# Replacements in a minibinder against an EthD domain-containing protein

The target was an EthD domain-containing protein from Pleosporales.

Target sequence: MSTLSKITFTSTVLYKRTPDLKFDLDYYLAHHIPLCLRLWKPRGVLDCRVVEAAPDQEYAYICTMMWGDESEFKTAFAQEDEIKEIMGDVGNYTNGKPITVAGRVVTG

Starting binder sequence: NSNELRPGETEYERLKRLVRENLRWAYNFLGKSDPEALEEIIEEFFRNLEDPEFRRKTEEAGVQSKEFFSDFFRVLRRVERRRERRRRQ

Folding the sequences together gives this model.
Amino acid sequence: MSTLSKITFTSTVLYKRTPDLKFDLDYYLAHHIPLCLRLWKPRGVLDCRVVEAAPDQEYAYICTMMWGDESEFKTAFAQEDEIKEIMGDVGNYTNGKPITVAGRVVTG
Amino acid sequence: NSNELRPGETEYERLKRLVRENLRWAYNFLGKSDPEALEEIIEEFFRNLEDPEFRRKTEEAGVQSKEFFSDFFRVLRRVERRRERRRRQ
């Protein structure tokens, strides 16, 4: 519970389930997520949750990054070389088109 | 497959479709949501694609590559500076 009280902003990436989706979950968990956490933990990310959704759901995979506050998120995403490295790794695990939703936590 | 050539679509039309889709994703990934700014980014990227050398490099690198997103950031910065200048008049 201690990290939840510090979280004020989240960013969520969703991967739509399509018949042609390819998603290398092993690479994602072993390489992509660790890359993100290596770059973002020093900048205020507090937790990361990856969901493999039930087979009948519109989205197949969902990743939520939990930030201490919005300013930390914005500072992290202003680091062009870091973001370019993260974006450039997407093609290594998926042909899917992620959707991103980010926002302020409005509950307790 | 959304990445495949569609019936009646030229290869250049396919490239532009994939570029638009991945620019929108990259813009939203940065937490940005201004639809007019996004359209300016897309339009400028499309103007760059009229140059055969830029088009060839984009086709070779693909739209989920480090080189593609490097180009996105360059266009993003140029569009943002242009919009800031307009606001200051």
């Amino acid at each position: 519970m201690s990290t939840l009280s510090k979280i004020t902003f989240t960013s969520t990436v969703l991967y739509k389930r399509t018949p042609d989706l390819k998603f290398d979950l092993d690479y994602y968990l072993a390489h992509h997520i660790p890359l993100c956490l290596r770059l973002w933990k020093p900048r205020g990310v507090l937790d990361c949750r990856v969901v493999e959704a039930a087979p009948d759901q519109e989205y197949a995979y969902i990743c939520t990054m939990m930030w201490g506050d919005e300013s930390e998120f914005k500072t992290a995403f202003a680091q062009e070389d870091e973001i370019k490295e993260i974006m450039g790794d997407v093609g290594n695990y998926t042909n899917g088109k992620p959707i991103t939703v980010a926002g302020r936590v409005v509950t307790g | 497959n959304s990445n495949e050539l569609r019936p009646g679509e030229t290869e250049y039309e396919r490239l532009k479709r994939l570029v638009r889709e991945n620019l929108r994703w990259a813009y939203n990934f940065l937490g940005k949501s201004d639809p007019e700014a996004l359209e300016e980014i897309i339009e400028e990227f499309f103007r760059n694609l009229e140059d055969p050398e830029f088009r060839r490099k984009t086709e070779e690198a693909g739209v989920q590559s480090k080189e593609f997103f490097s180009d996105f950031f360059r266009v993003l910065r140029r569009v943002e500076r242009r919009r800031e200048r307009r606001r200051r008049q």

Nothing here was measured; every structure and every effect on binding is a prediction.

## Phe73Arg

Phe73, in the binder's fourth helix, rested against Glu80, Ile83 and Met87 on a target helix. Replacing it with arginine made predicted binding far weaker. The mutant could not be placed reliably on the target, perhaps because a charged group was a poor partner for isoleucine and methionine. The starting design remained the parent sequence, the best so far and the basis for the next mutant.

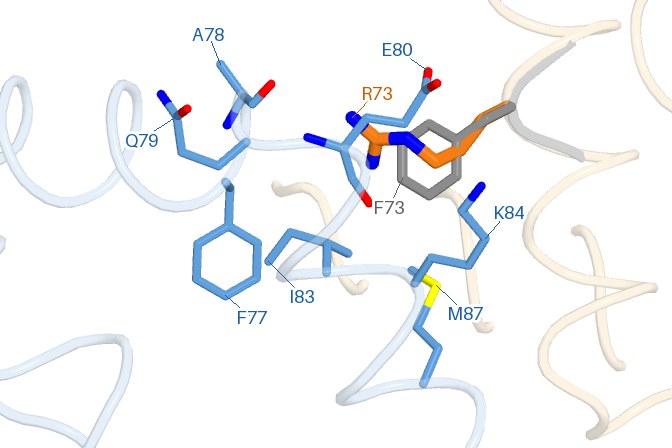
Phe73Arg laid onto the parent's pose, with the old side chain gray, the new one orange, and target residues including Glu80, Ile83 and Met87 blue. In every panel, a dashed line is a polar contact in that particular model; the description keeps to bonds found in a majority of the models.

## Gln64Ile

Gln64, in a binder loop, formed a hydrogen bond to the backbone of target Gly96. The Gln64Ile mutant lost predicted affinity and was set aside. Isoleucine lay against target Val90 and Gly91, while binder Leu30 and Phe73 lost contact with target Met87. A stiff, branched residue in this loop may have shifted the binder enough to spoil packing elsewhere.

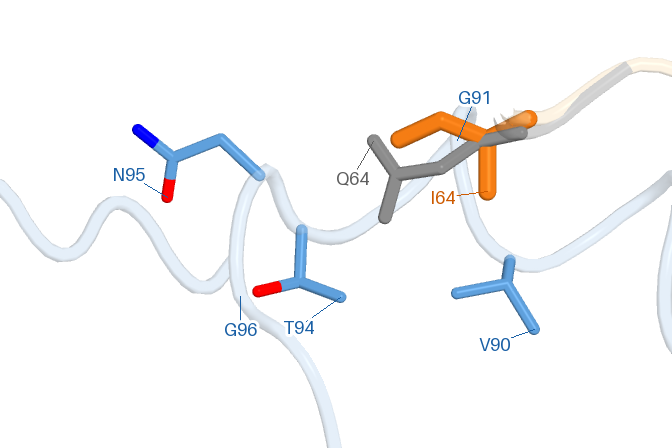
Gln64Ile with target Val90, Gly91 and Gly96.

## Phe73Lys

Lysine replaced the binder's Phe73 ring, which had met target Glu80, Ile83 and Met87. Carrying Phe73Lys, the binder was expected to bind far more weakly than the parent sequence, which was retained. No dependable bound arrangement emerged. Lysine has a hydrocarbon stem, but its flexibility and charged tip probably made it a poor substitute for a flat, nonpolar ring.

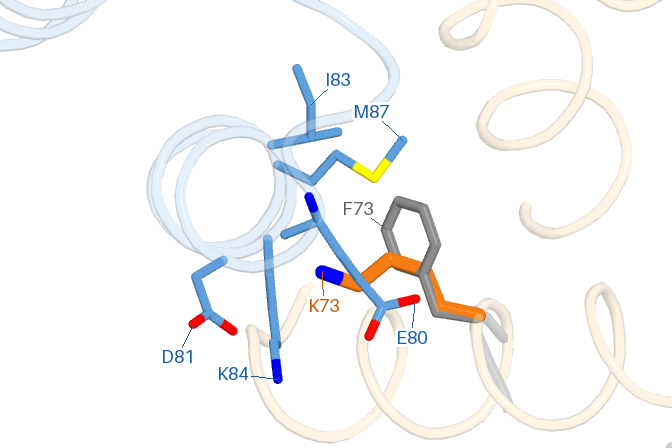
Phe73Lys laid onto the parent's pose, with target Glu80, Ile83, Lys84 and Met87.

## Leu30Phe

Leu30, in the binder's first helix, touched target Met87 and was changed to phenylalanine. The result was a steep decline in predicted binding, so leucine stayed.

The ring reached target Phe77 and Ile83 instead of Met87, and binder Phe73 also lost Met87. At target Lys97, binder Trp25 gained contact, but Asn3 lost its hydrogen bond and Glu21 its packing. The extra bulk seems to have disturbed the fit well beyond position 30.

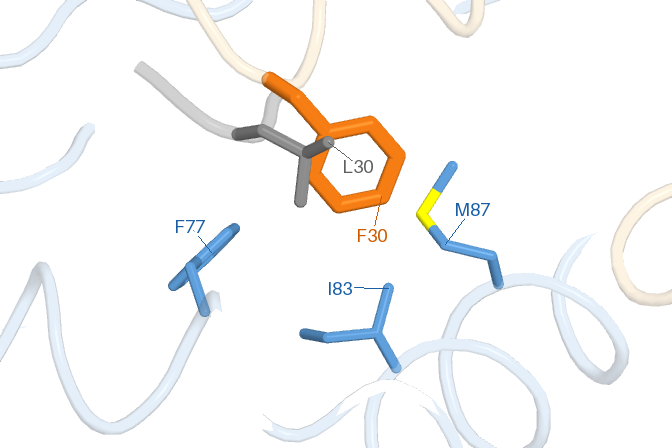
Leu30Phe with target Phe77, Ile83 and Met87.

## Trp25Met

Trp25, in the binder's first helix, lay against target Met87 and Pro98. With methionine there, the modelled interface was about as good as that of the parent sequence, and the replacement was not adopted. Methionine kept only the Pro98 contact. Its flexible, nonpolar chain may have covered enough of that surface to stand in for the larger ring.

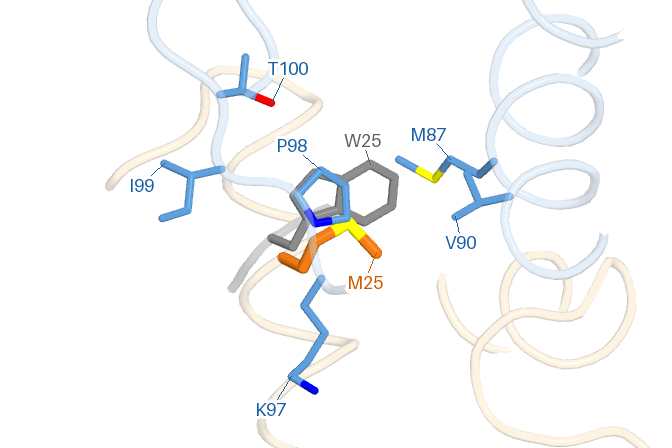
Trp25Met with target Met87, Val90, Lys97 and Pro98.

## Leu18Phe

Leu18, also in the binder's first helix, had no persistent contact with the target. Leu18Phe made computed binding weaker and was dropped. Phenylalanine found no lasting target partner either, and the hydrogen bond from binder Asn3 to target Lys97 disappeared. The contacts explain little here, though the ring may have altered the binder's internal packing.

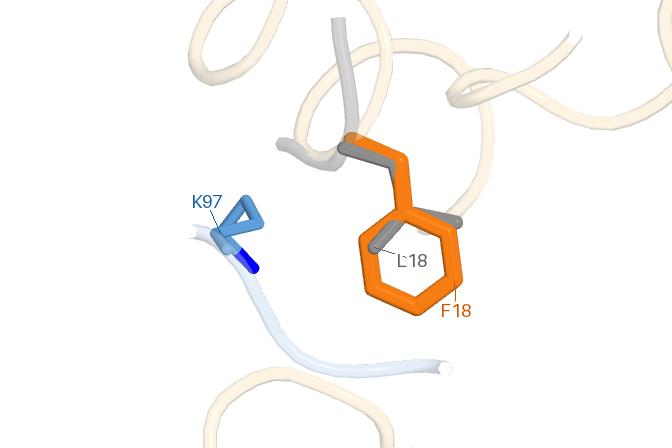
Leu18Phe with target Lys97.

## Phe73Asn

Asparagine took the place of binder Phe73 opposite target Glu80, Ile83 and Met87. This mutant lost much of its predicted affinity and was discarded. Its position on the target was uncertain. Because asparagine is neutral, charge alone could not account for the losses at this position; a short, polar side chain probably left the nonpolar patch uncovered.

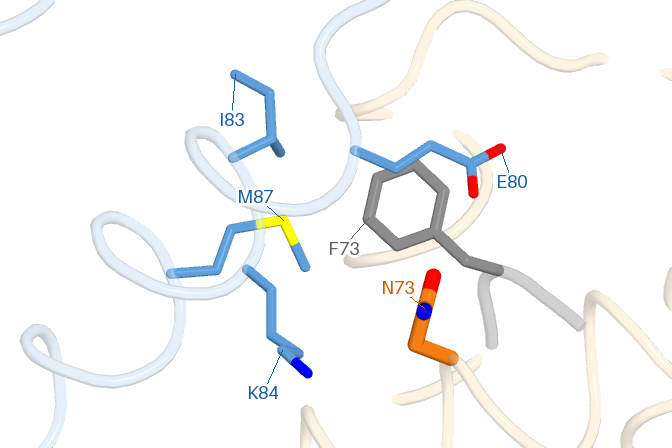
Phe73Asn with target Glu80, Ile83, Lys84 and Met87.

## Lys66Arg

Lys66, in the binder's fourth helix, only grazed target Lys84 and Gly88. Carrying Lys66Arg, the binder was predicted to bind about as well as the parent sequence, so lysine stayed. Arginine brushed target Glu85 and Gly88. Exchanging one long, positive side chain for another at the rim of the interface presumably changed little.

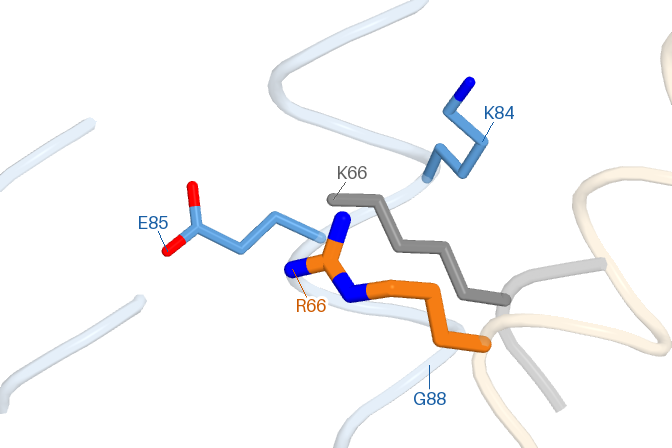
Lys66Arg with target Lys84, Glu85 and Gly88.

## Gly31Leu

Gly31, in the loop just after the binder's first helix, made no steady contact with the target and was changed to leucine. Predicted binding declined sharply, and glycine was kept. The mutant had no trustworthy bound structure, so contacts cannot explain the loss. Glycine often ends a helix with backbone angles that strain other residues, and leucine may have distorted such a turn.

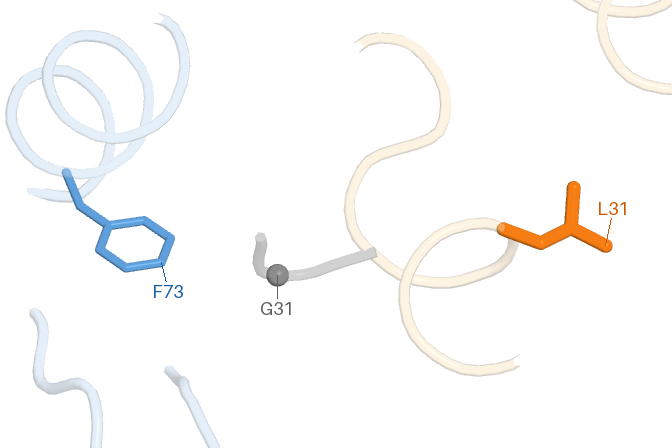
Gly31Leu laid onto the parent's pose, with the target's own Phe73.

## Phe73Val

Valine replaced binder Phe73, the partner of target Glu80, Ile83 and Met87. The computed interface was far worse than that of the parent sequence, which stood. No reliable placement was found for the mutant. Nonpolar character alone was apparently insufficient: valine has a much shorter reach than phenylalanine, and its branching near the backbone suits helices poorly.

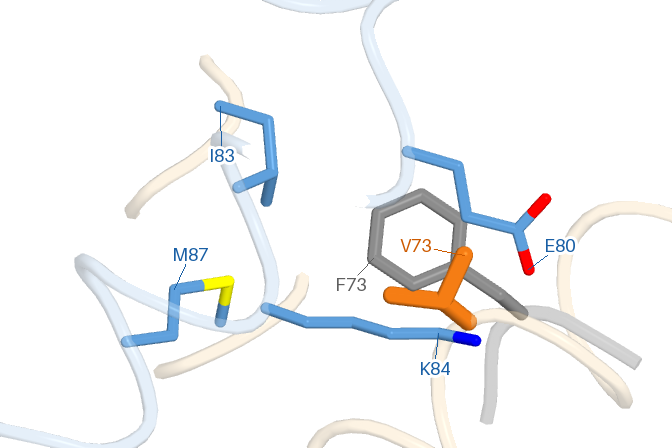
Phe73Val with target Glu80, Ile83, Lys84 and Met87.

## Asn3Glu

Asn3, in the binder's N-terminal loop, formed a hydrogen bond with target Lys97. Asn3Glu made predicted binding stronger, and this mutant became the parent sequence.

Glutamate itself held no steady target contact. Elsewhere, binder Trp25 gained contact with target Lys97, binder Phe69 met target Gly88, and binder Ser70 formed a hydrogen bond to target Lys84. Binder Gln64 lost its bond to the target's Gly96 backbone. The benefit was probably indirect, arising from better seating of the helices or from longer-range attraction to the target's lysines.

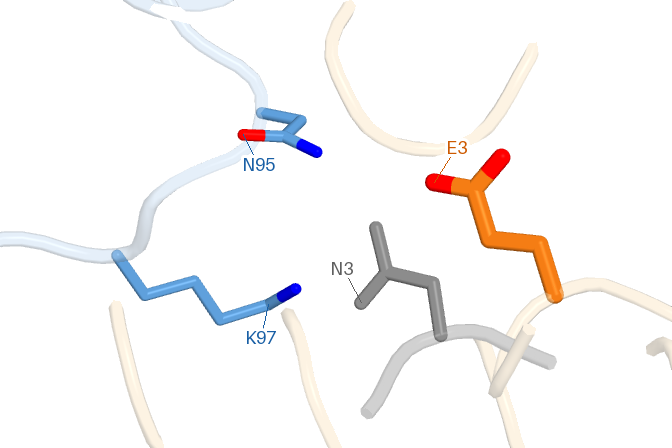
Asn3Glu with target Asn95 and Lys97.

## Phe73Gln

In the new parent sequence, binder Phe73 touched target Lys84 as well as Glu80, Ile83 and Met87. The Phe73Gln mutant lost a great deal of predicted affinity and was not kept.

Glutamine formed a hydrogen bond to the backbone of target Glu80. Binder Gln64 picked up target Asn95 and Gly96, and binder Phe69 traded target Gly88 for Ile83, but binder Ala26 and Leu30 both lost target Met87. The new hydrogen bonds apparently could not repay the lost nonpolar packing.

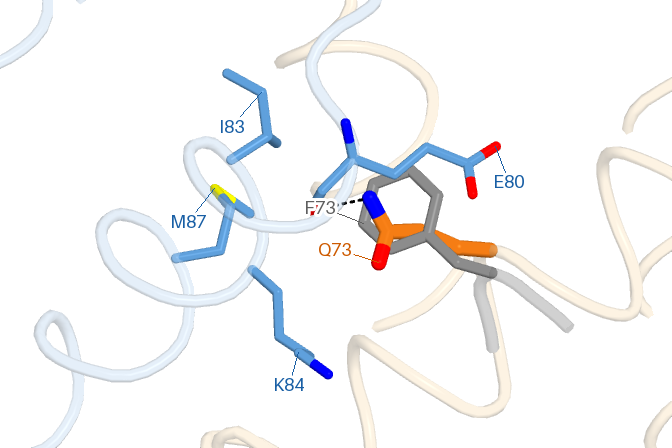
Phe73Gln with target Glu80, Ile83, Lys84 and Met87.

## Lys66Glu

Binder Lys66 now lay against target Lys84. Carrying Lys66Glu, the binder was expected to bind more strongly than the parent sequence, and the replacement was carried forward alongside Asn3Glu.

Glutamate touched target Lys84 and Glu85, and binder Asn22 gained a hydrogen bond to target Lys97. Reversing the charge plausibly relieved repulsion from Lys84, which arginine would not have done. No salt bridge was seen at this position, however, and Glu85 is itself negative, so that explanation is tentative.

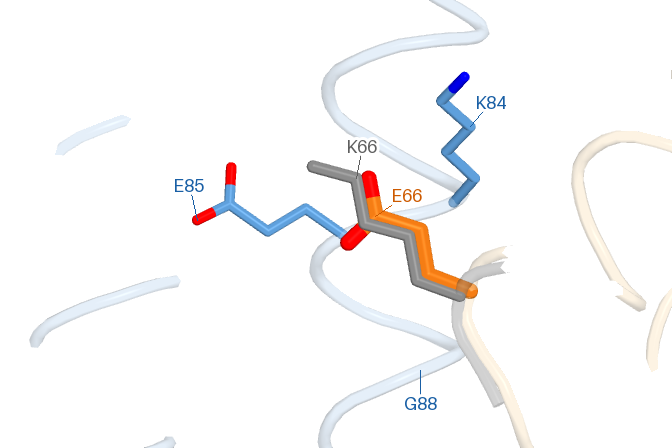
Lys66Glu with target Lys84, Glu85 and Gly88.

## Glu66Trp

Binder Glu66, in contact with target Lys84 and Glu85, was changed to tryptophan. The outcome was a large decline in modelled binding, so glutamate stayed. Tryptophan touched only Lys84. Binder Phe69 lost target Lys84 and Gly88, and binder Asn22 lost its bond to target Lys97. Besides removing the negative charge, the bulky ring may have crowded Phe69, one helical turn away.

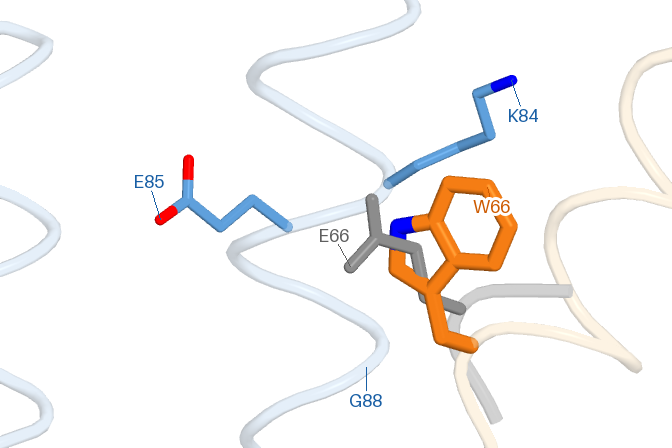
Glu66Trp with target Lys84, Glu85 and Gly88.

## Phe73Leu

Leucine replaced binder Phe73, which sat among target Glu80, Ile83, Lys84 and Met87. The predicted interface was far poorer than that of the parent sequence, and the mutant was dropped.

Leucine merely skimmed target Glu80. Binder Glu21, Phe29 and Gln64 gained contacts with target Lys97, Val13 and Gly96, respectively. However, binder Ala26 and Leu30 lost target Met87, and binder Asn22 lost its bond to Lys97. Leucine is nonpolar and suits helices, so the missing quality was probably the ring's reach and flat shape.

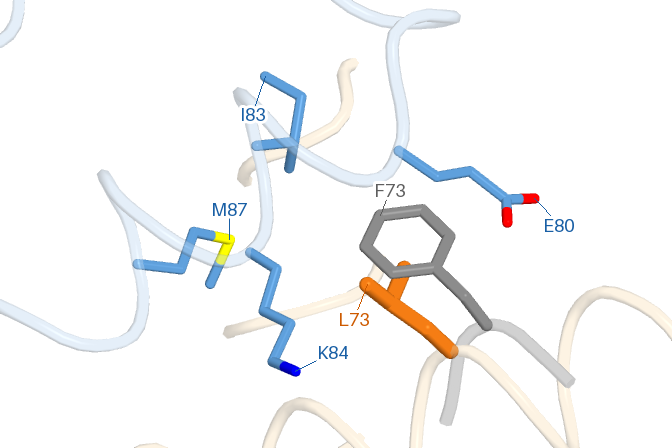
Phe73Leu with target Glu80, Ile83, Lys84 and Met87.

## Phe73Trp

Binder Phe73, still touching target Glu80, Ile83, Lys84 and Met87, was exchanged for tryptophan. The replacement made predicted binding far weaker and was not adopted. Tryptophan retained only Glu80 and Ile83, and binder Ala26 and Leu30 again lost target Met87. The larger ring may have propped the surfaces apart, suggesting that an aromatic side chain also had to be the right size.

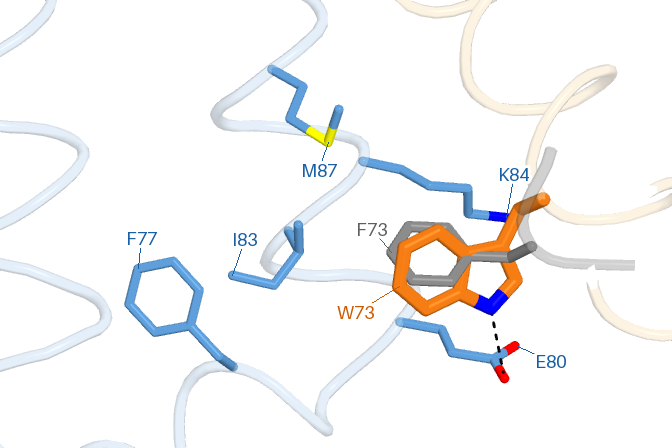
Phe73Trp with target Phe77, Glu80, Ile83, Lys84 and Met87.

## Gln64Gly

By this point, binder Gln64 made only glancing contacts with target Met87, Gly88, Gly91, Thr94 and Lys97. The Gln64Gly mutant gained predicted affinity and became the parent sequence.

Glycine lightly brushed Met87 and Gly88, so new contacts do not explain the gain. Removing the side chain may have let the loop relax or cleared room for the helices to settle. That reading also fits the earlier loss with the more restrictive isoleucine.

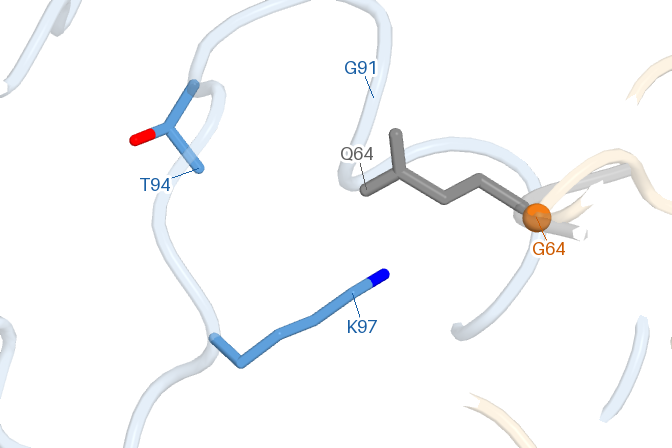
Gln64Gly with target Gly91, Thr94 and Lys97.

## The final design

The best design combined Asn3Glu, Gln64Gly and Lys66Glu. Its predicted binding was far better than that of the starting design, and its interface was modelled with confidence.

Final binder sequence: NSEELRPGETEYERLKRLVRENLRWAYNFLGKSDPEALEEIIEEFFRNLEDPEFRRKTEEAGVGSEEFFSDFFRVLRRVERRRERRRRQ

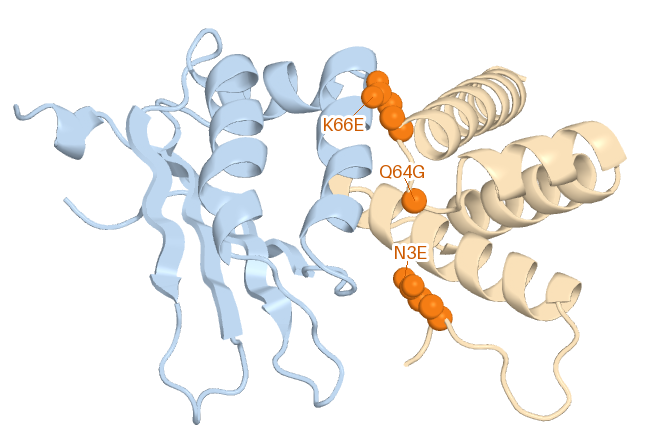
The whole final complex, with the target pale blue, the binder pale orange, and the side chains that differ from the start as orange spheres.

## What this target wants from a binder

The predictions favored a closely fitted nonpolar surface around target Met87, supplied by binder Trp25, Ala26, Phe29 and Leu30 in the first helix and Phe69 and Phe73 in the fourth. Position 73 called for phenylalanine, since every charged, polar, smaller or larger alternative tried fared far worse. Position 30 preferred leucine to phenylalanine, whereas position 25 accepted methionine as well as tryptophan.

Polar contacts bordered this core. Binder Asn22 and Ser70 formed hydrogen bonds with target Lys97 and Lys84, respectively, and binder Arg77 formed a salt bridge with target Glu80. Like Ala26, Phe29 and Phe69, these binder residues were never replaced, so their value is inferred from contacts alone.

The gains came from the periphery, where the predictions favored glutamate at binder positions 3 and 66 and glycine at 64. They disfavored phenylalanine at 18, leucine in place of Gly31, isoleucine at 64 and tryptophan at 66. Above all, they favored preserving the way binder Ala26, Leu30 and Phe73 met target Met87, even when a replacement offered new contacts elsewhere.